# Reviewing a nanobody against the NAS-39 CUB domain

This site on the CUB domain of the *Caenorhabditis elegans* zinc metalloproteinase nas-39 mixes hydrophobic strand residues with glutamates and lysines. A binder has to cover the greasy surface without stripping water from charges it cannot satisfy.

Target sequence: GGPIYANEGVIHSPKYPESYPPNSDCQWTIHVDENSQVAIEFVYFHLEQHKECIYDRLILTEGISKNSKKDGKEMSETFCGLIEKKTIVSKTNQISLRFFSDNSVQKTGFELRFTKE

Starting nanobody: QVQLVESGGGLVQPGGSLRLSCAASGFTLDNYDVGWFRQDPGKEREFVAALSSGGGSTAYADSVKGRFTISRDNAKNTLYLQMNNPKPEDTAVYYCARLLLLLGGEYSPNEKYWGQGTQVTVSS

Here is the predicted structure of the unmutated complex.
Amino acid sequence: GGPIYANEGVIHSPKYPESYPPNSDCQWTIHVDENSQVAIEFVYFHLEQHKECIYDRLILTEGISKNSKKDGKEMSETFCGLIEKKTIVSKTNQISLRFFSDNSVQKTGFELRFTKE
Amino acid sequence: QVQLVESGGGLVQPGGSLRLSCAASGFTLDNYDVGWFRQDPGKEREFVAALSSGGGSTAYADSVKGRFTISRDNAKNTLYLQMNNPKPEDTAVYYCARLLLLLGGEYSPNEKYWGQGTQVTVSS
């Protein structure tokens, strides 16, 4: 967890490749070189499925754009279920990841690879 | 060295059809999100169509939905845009590009990996 200053790396759910524990709350913030973007590749991703991802979920969040209000969240996207071969790119050189699991139904979790874009 | 080369542009009548091609070298098309943008002189580039890596999903601008079809031939490493029932407002230079899928779901062209374009003119 916590801040990561690197242009590439791998992030795993707790205990990966074993099932993640219940009641997890983990956070990472990735910082790559200035004037670059963070590319997040979903190498493996399997969380408890839900139509609105309100149980086990991974939330990706980036900061406020220059043209928006200072104190509002700008962009986030929430993921659950099974996701294959997807890469998502931030608009800036920073992106935050937060993983929650509830008290039941655990899956394998995730392996995410990040690189500078 | 990564290259994208568009071809197949030209003059087409309204209601006709035209197929654009984008030959890729230096990378495997199937491993990337790829797509088409278009631009009139002096204006911003406009998204036209995208095809996800692996070919699992497509996306189209509302203005072309139902008329244009994006596809790929992996054996030829070539991306296509089939333009059916073109309209005068489809007149533009068409570019293919590798795409970045931004957080939030929008596609952005990767500025390092796009071609020099092919002109499509729909007669009025």

Numbering runs sequentially along each chain and follows no antibody scheme. All structures and binding outcomes here are computed predictions, not measurements.

The starting binder, our first baseline, docks through CDR3. Its L100 and L102 rest on target V89, while L101 and L103 hydrogen-bond to that residue, backbone to backbone. L103 also covers a patch around target L60, M75 and I88.

## 1. L100Y

The L100Y variant is predicted to bind far less tightly than the baseline. The binder's leucine lies against target V89 and E117, and with tyrosine no reliable pose emerges. The larger ring may be hard to accommodate in this background.

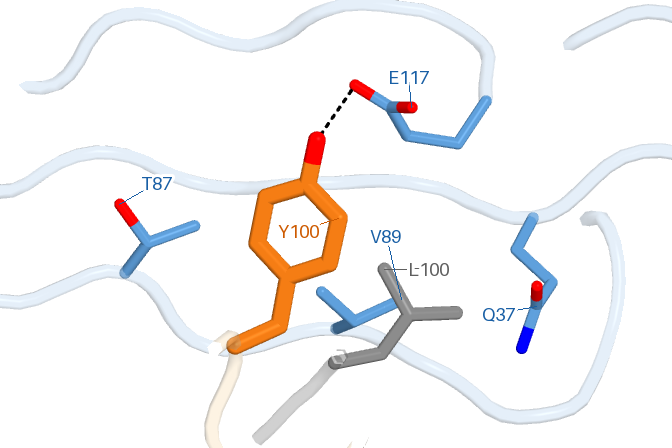
L100Y, with the old side chain in gray, the new in orange and target Q37, T87, V89 and E117 in blue. The close-ups each come from a single predicted structure, whose polar contacts are dashed; the text counts only contacts that most of the models share.

## 2. L101R

L101R strengthens the predicted association and becomes the baseline. Arginine keeps the backbone bond to target V89, leans on I88 and forms a salt bridge with E77. These gains apparently outweigh the like charge of nearby target K86.

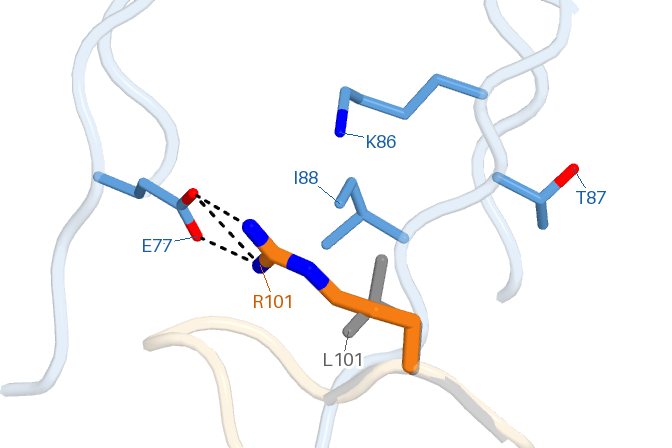
L101R beside target E77, K86 and I88.

## 3. R101N

Against the baseline, R101N is expected to lose heavily on binding. Asparagine retains the backbone bond but gives up target E77 and I88, presumably for lack of charge and reach. A new contact between binder L103 and target S76 does not compensate.

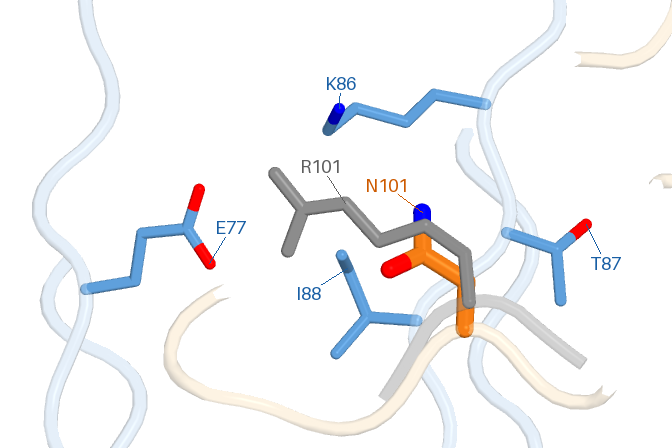
R101N beside target E77, K86 and I88.

## 4. L102V

The modelled complex with L102V is much weaker than the baseline's. Leucine touches target V89 and K91, whereas valine yields no dependable pose. Its shorter, beta-branched side chain may not span that surface.

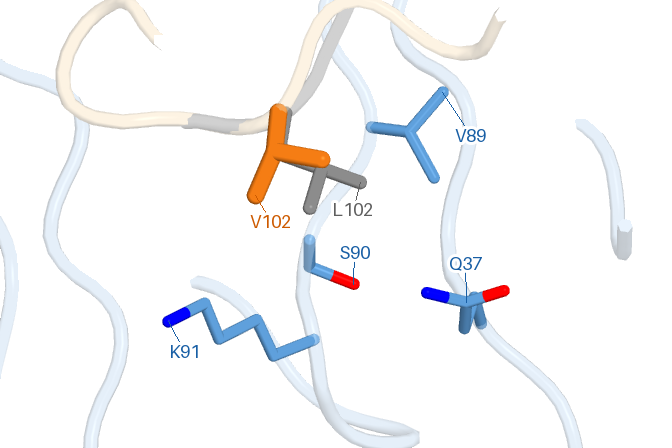
L102V near target V89, S90 and K91.

## 5. S53L/L100F/G105Q

S53L/L100F/G105Q greatly weakens the predicted association, leaving the docking uncertain. In CDR2, S53L removes a hydroxyl that bonds to the backbone of target K85. The other swaps add bulk near target V89 and E77, and none can be blamed individually.

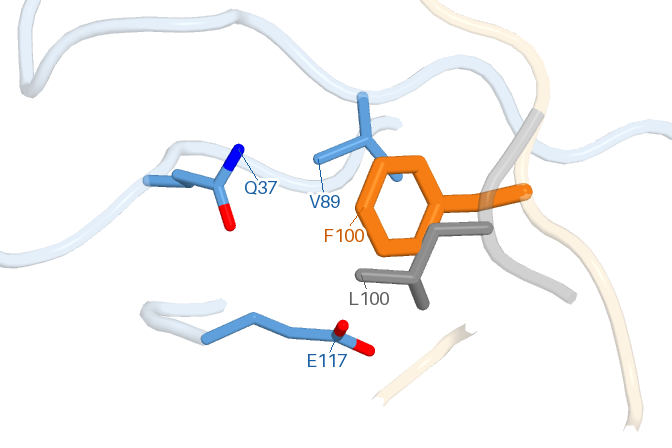
The L100F swap with target Q37, V89 and E117.

## 6. G104P

G104P loses by a wide margin on predicted binding, with no convincing pose. The binder's glycine hydrogen-bonds through its backbone to target E77. Proline lacks an amide hydrogen and restricts the backbone, either of which could disrupt this arrangement.

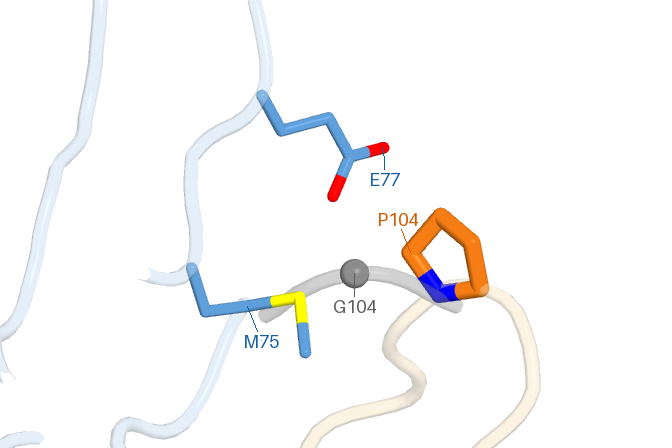
G104P laid onto the earlier pose, near target M75 and E77.

## 7. R101H/L103M/G105N

This variant is predicted to bind less tightly than the baseline, and it docks differently. Binder H101 lies on target M75 and S76 without the salt bridge, M103 retains only M75 from leucine's broad patch, and N105 finds no lasting partner. The swaps' separate effects cannot be untangled.

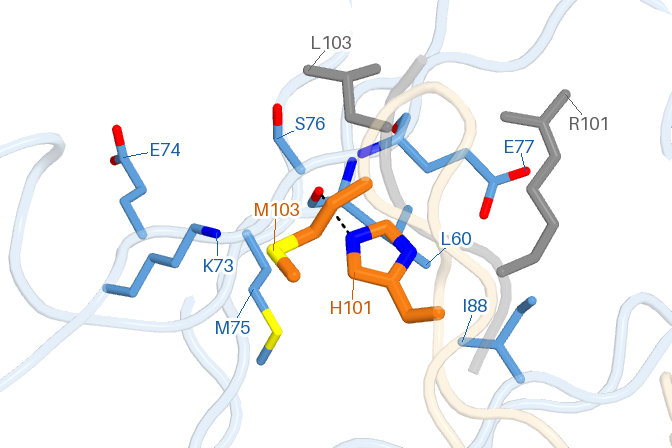
L103M and R101H near target M75, S76 and E77, with the old binder laid onto the new pose.

## 8. L100K

L100K leaves the predicted association about the same and is not carried forward. Lysine still rests on target V89 and trades contact with E117 for a hydrogen bond to Q37. Its long hydrocarbon stem plausibly stands in for leucine.

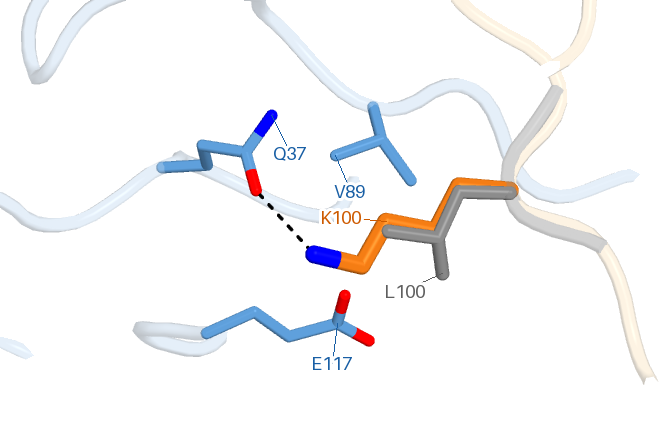
L100K with target Q37, V89 and E117.

## 9. G105Y

Against the baseline, G105Y loses on predicted binding. Tyrosine settles against target E77, which glycine only grazes, but binder L100 comes off target V89. Exchanging hydrophobic contact for a ring beside a carboxylate may be a poor trade.

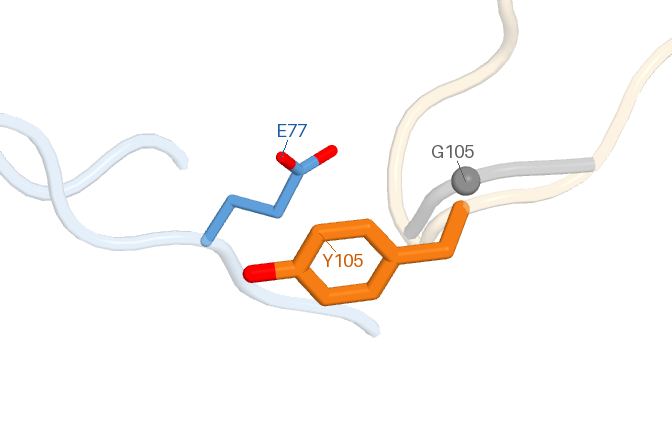
G105Y beside target E77.

## 10. L100K/R101L/N110D

The computed complex with L100K/R101L/N110D is far weaker than the baseline's. Binder K100 gains a salt bridge to target E117, but target E77 loses both its bridge to R101 and its bond to the binder's G104 backbone. Binder D110 makes no stable contact. Variant 2 suggests that removing the arginine accounts for part of the drop.

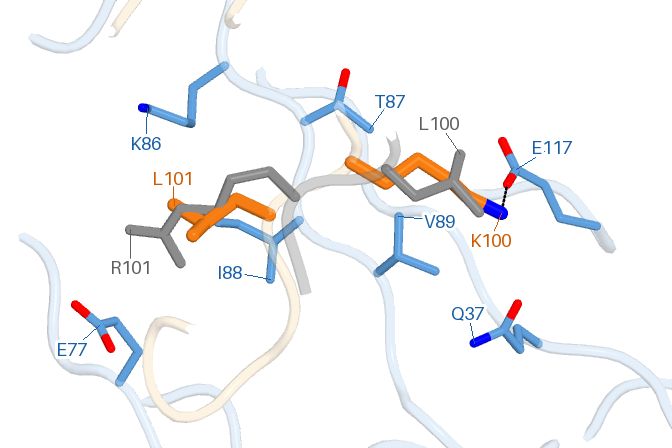
R101L and L100K with target E77, I88, V89 and E117.

## 11. S53Q/L100Y/G104Q

S53Q/L100Y/G104Q strengthens the predicted association, and all three swaps join the baseline. Binder Q53 lies along target K85 and K86 and hydrogen-bonds to T87. Y100 keeps leucine's contacts and adds a hydrogen bond to target E117. Q104 preserves the bond to target E77 while reaching M75 and the S76 backbone. Binder L103, however, loses its backbone bond to target V89.

L100Y alone is strongly unfavorable in variant 1, so its effect seems to depend on its neighbors, now including R101. No single swap can take the credit.

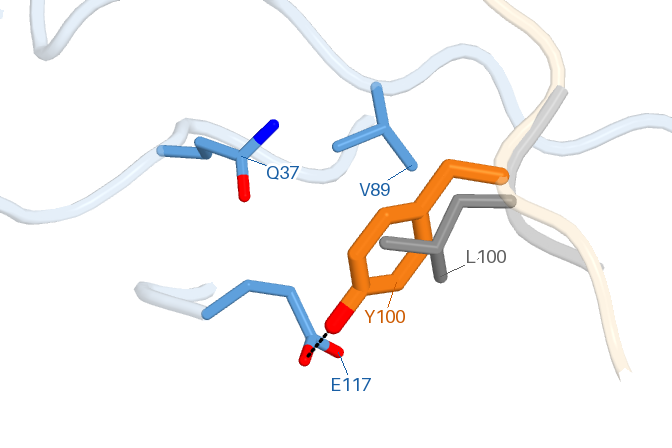
The L100Y swap with target Q37, V89 and E117.

## 12. Y100L/L102T/L103I

Y100L/L102T/L103I is expected to lose badly on binding, and no trustworthy pose is found. The swaps remove the hydroxyl bonded to target E117 and put beta-branched residues at binder positions 102 and 103. Lost contacts and altered loop shape could both contribute.

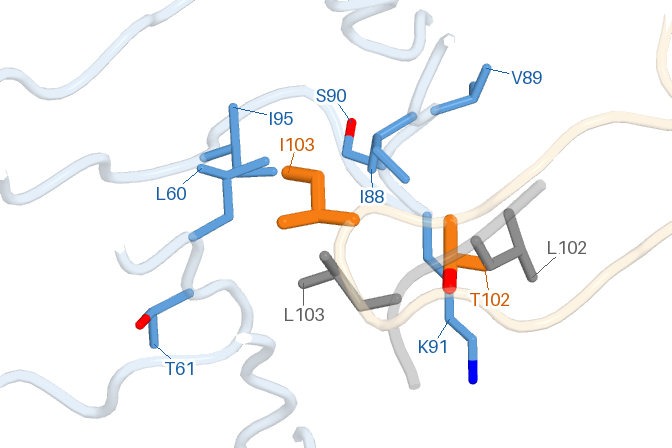
L103I and L102T laid onto the earlier pose, near target L60, I88, V89 and K91.

## 13. G54I

The G54I variant is predicted to bind far less tightly than the baseline. In CDR2, isoleucine presses against target K85, which glycine only brushes. That added contact does not explain the loss.

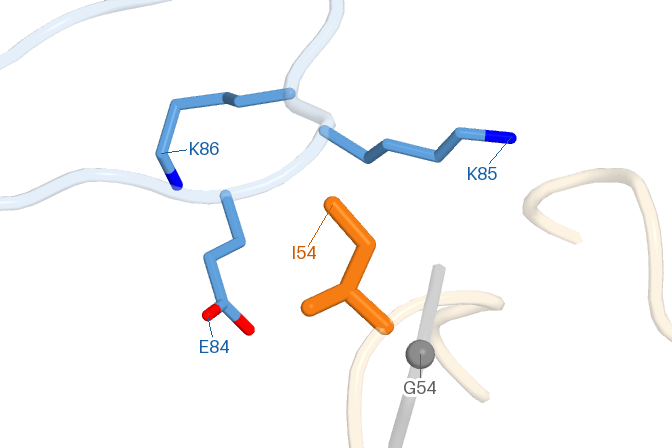
G54I beside target E84, K85 and K86.

## 14. R101G

R101G sharply weakens the modelled association and leaves no reliable docking. Glycine removes the side chain that engages target E77 and I88, and it may also loosen the loop.

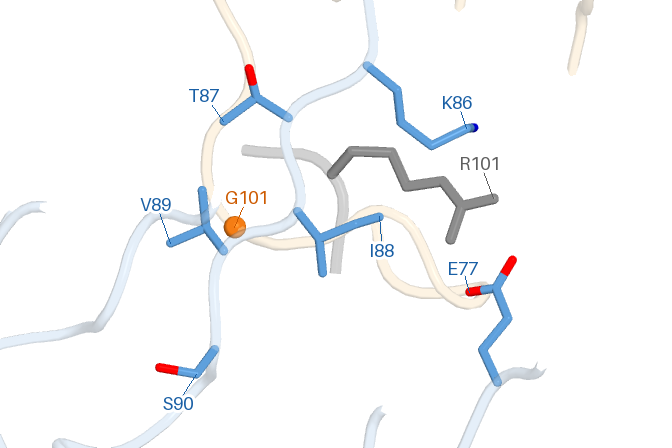
R101G laid onto the earlier pose, near target E77, K86 and I88.

## 15. Y100T/L103I/Q104N

Y100T/L103I/Q104N falls far behind the baseline on predicted binding, with its placement unresolved. It shortens the side chains that reach target E117 and S76 and reshapes the one covering L60 and I88. This variant alone cannot show which change matters.

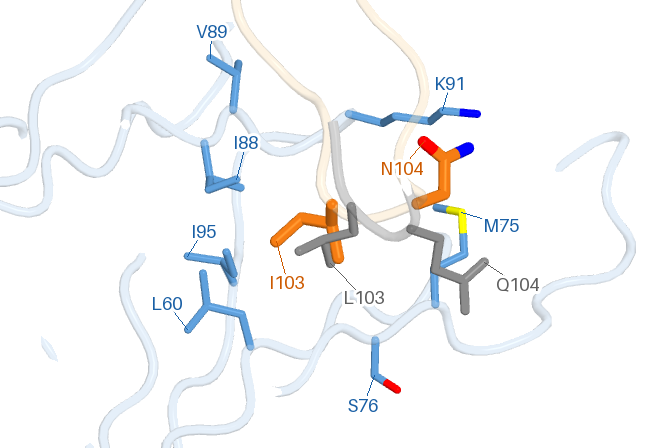
L103I and Q104N with target L60, M75, S76 and I88.

## 16. Q104N

The predicted complex with Q104N is much weaker than the baseline's and has no settled pose. Asparagine may be too short to reach target M75 and the S76 backbone as glutamine does. Since glycine is tolerated in earlier baselines, a misplaced amide may matter more than length itself. This swap could suffice to explain variant 15.

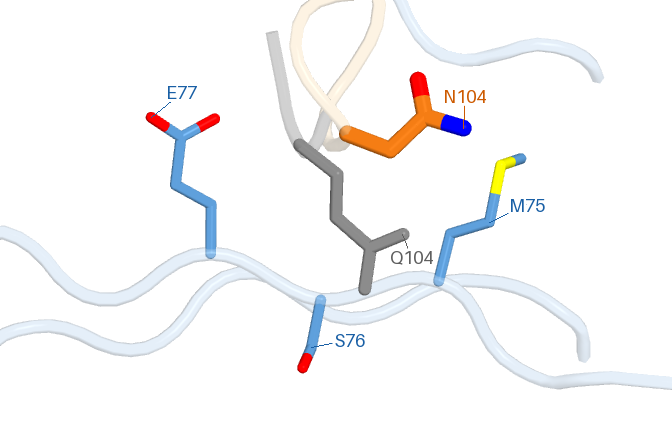
Q104N beside target M75, S76 and E77.

## 17. L102R

L102R strengthens the computed association and enters the baseline. Arginine gives up leucine's packing on target V89 but stays against K91, adding hydrogen bonds to Q37 and the backbone of V89 and S90. Its long stem and polar tip appear to suit this end of the strand.

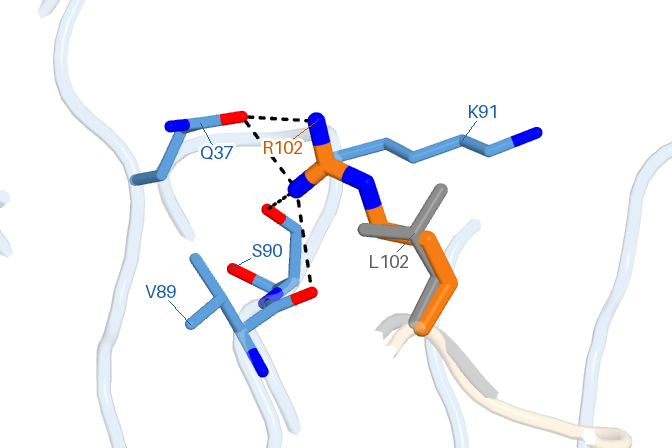
L102R with target Q37, V89, S90 and K91.

## 18. Y100S

Against the baseline, Y100S is predicted to lose heavily on binding. Serine still touches target V89 but no longer reaches E117. Elsewhere, binder Q53 loses a hydrogen bond to target T87 and binder R102 gains packing on V89, suggesting that the disturbance spreads across the interface.

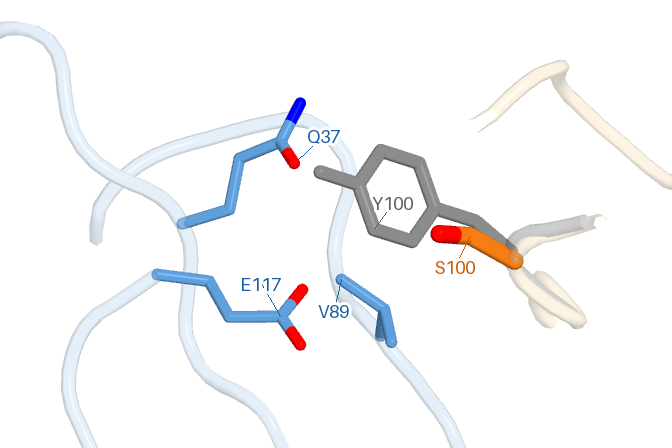
Y100S with target Q37, V89 and E117.

## What this target wants

The best design is variant 17, carrying S53Q/L100Y/L101R/L102R/G104Q, with predicted binding far better than the start's.

Final sequence: QVQLVESGGGLVQPGGSLRLSCAASGFTLDNYDVGWFRQDPGKEREFVAALSQGGGSTAYADSVKGRFTISRDNAKNTLYLQMNNPKPEDTAVYYCARLYRRLQGEYSPNEKYWGQGTQVTVSS

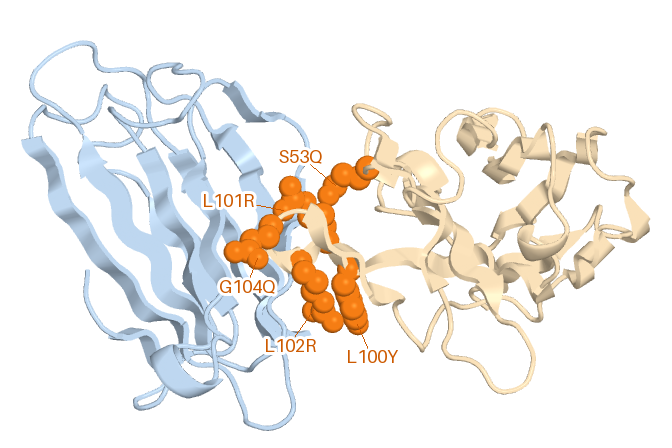
The final complex, with the target pale blue, the binder pale orange and the side chains changed from the start as orange spheres.

The predictions favor a CDR3 that covers target I88 and V89 with long side chains whose tips find polar partners. The clearest evidence is for arginine at binder position 101, pairing with target E77, and at 102, bonding to target Q37 and the nearby backbone. Binder L103 covers the hydrophobic patch around target L60, M75 and I88 and seems worth keeping, though it is never swapped alone.

Binder Q53, Y100 and Q104 are favored as a set, reaching target T87, E117 and the S76 backbone respectively. At the rim, binder D30 and E106 form modelled salt bridges with target K85 and K91, but their contributions are untested.

The predictions argue against shortening the side chains at binder positions 100 to 102, placing proline or asparagine at 104, and replacing glycines 54 and 105 with bulky residues. An aromatic ring at 100 is best judged together with its neighbors, since tyrosine is disfavored in the starting background yet belongs to the best design.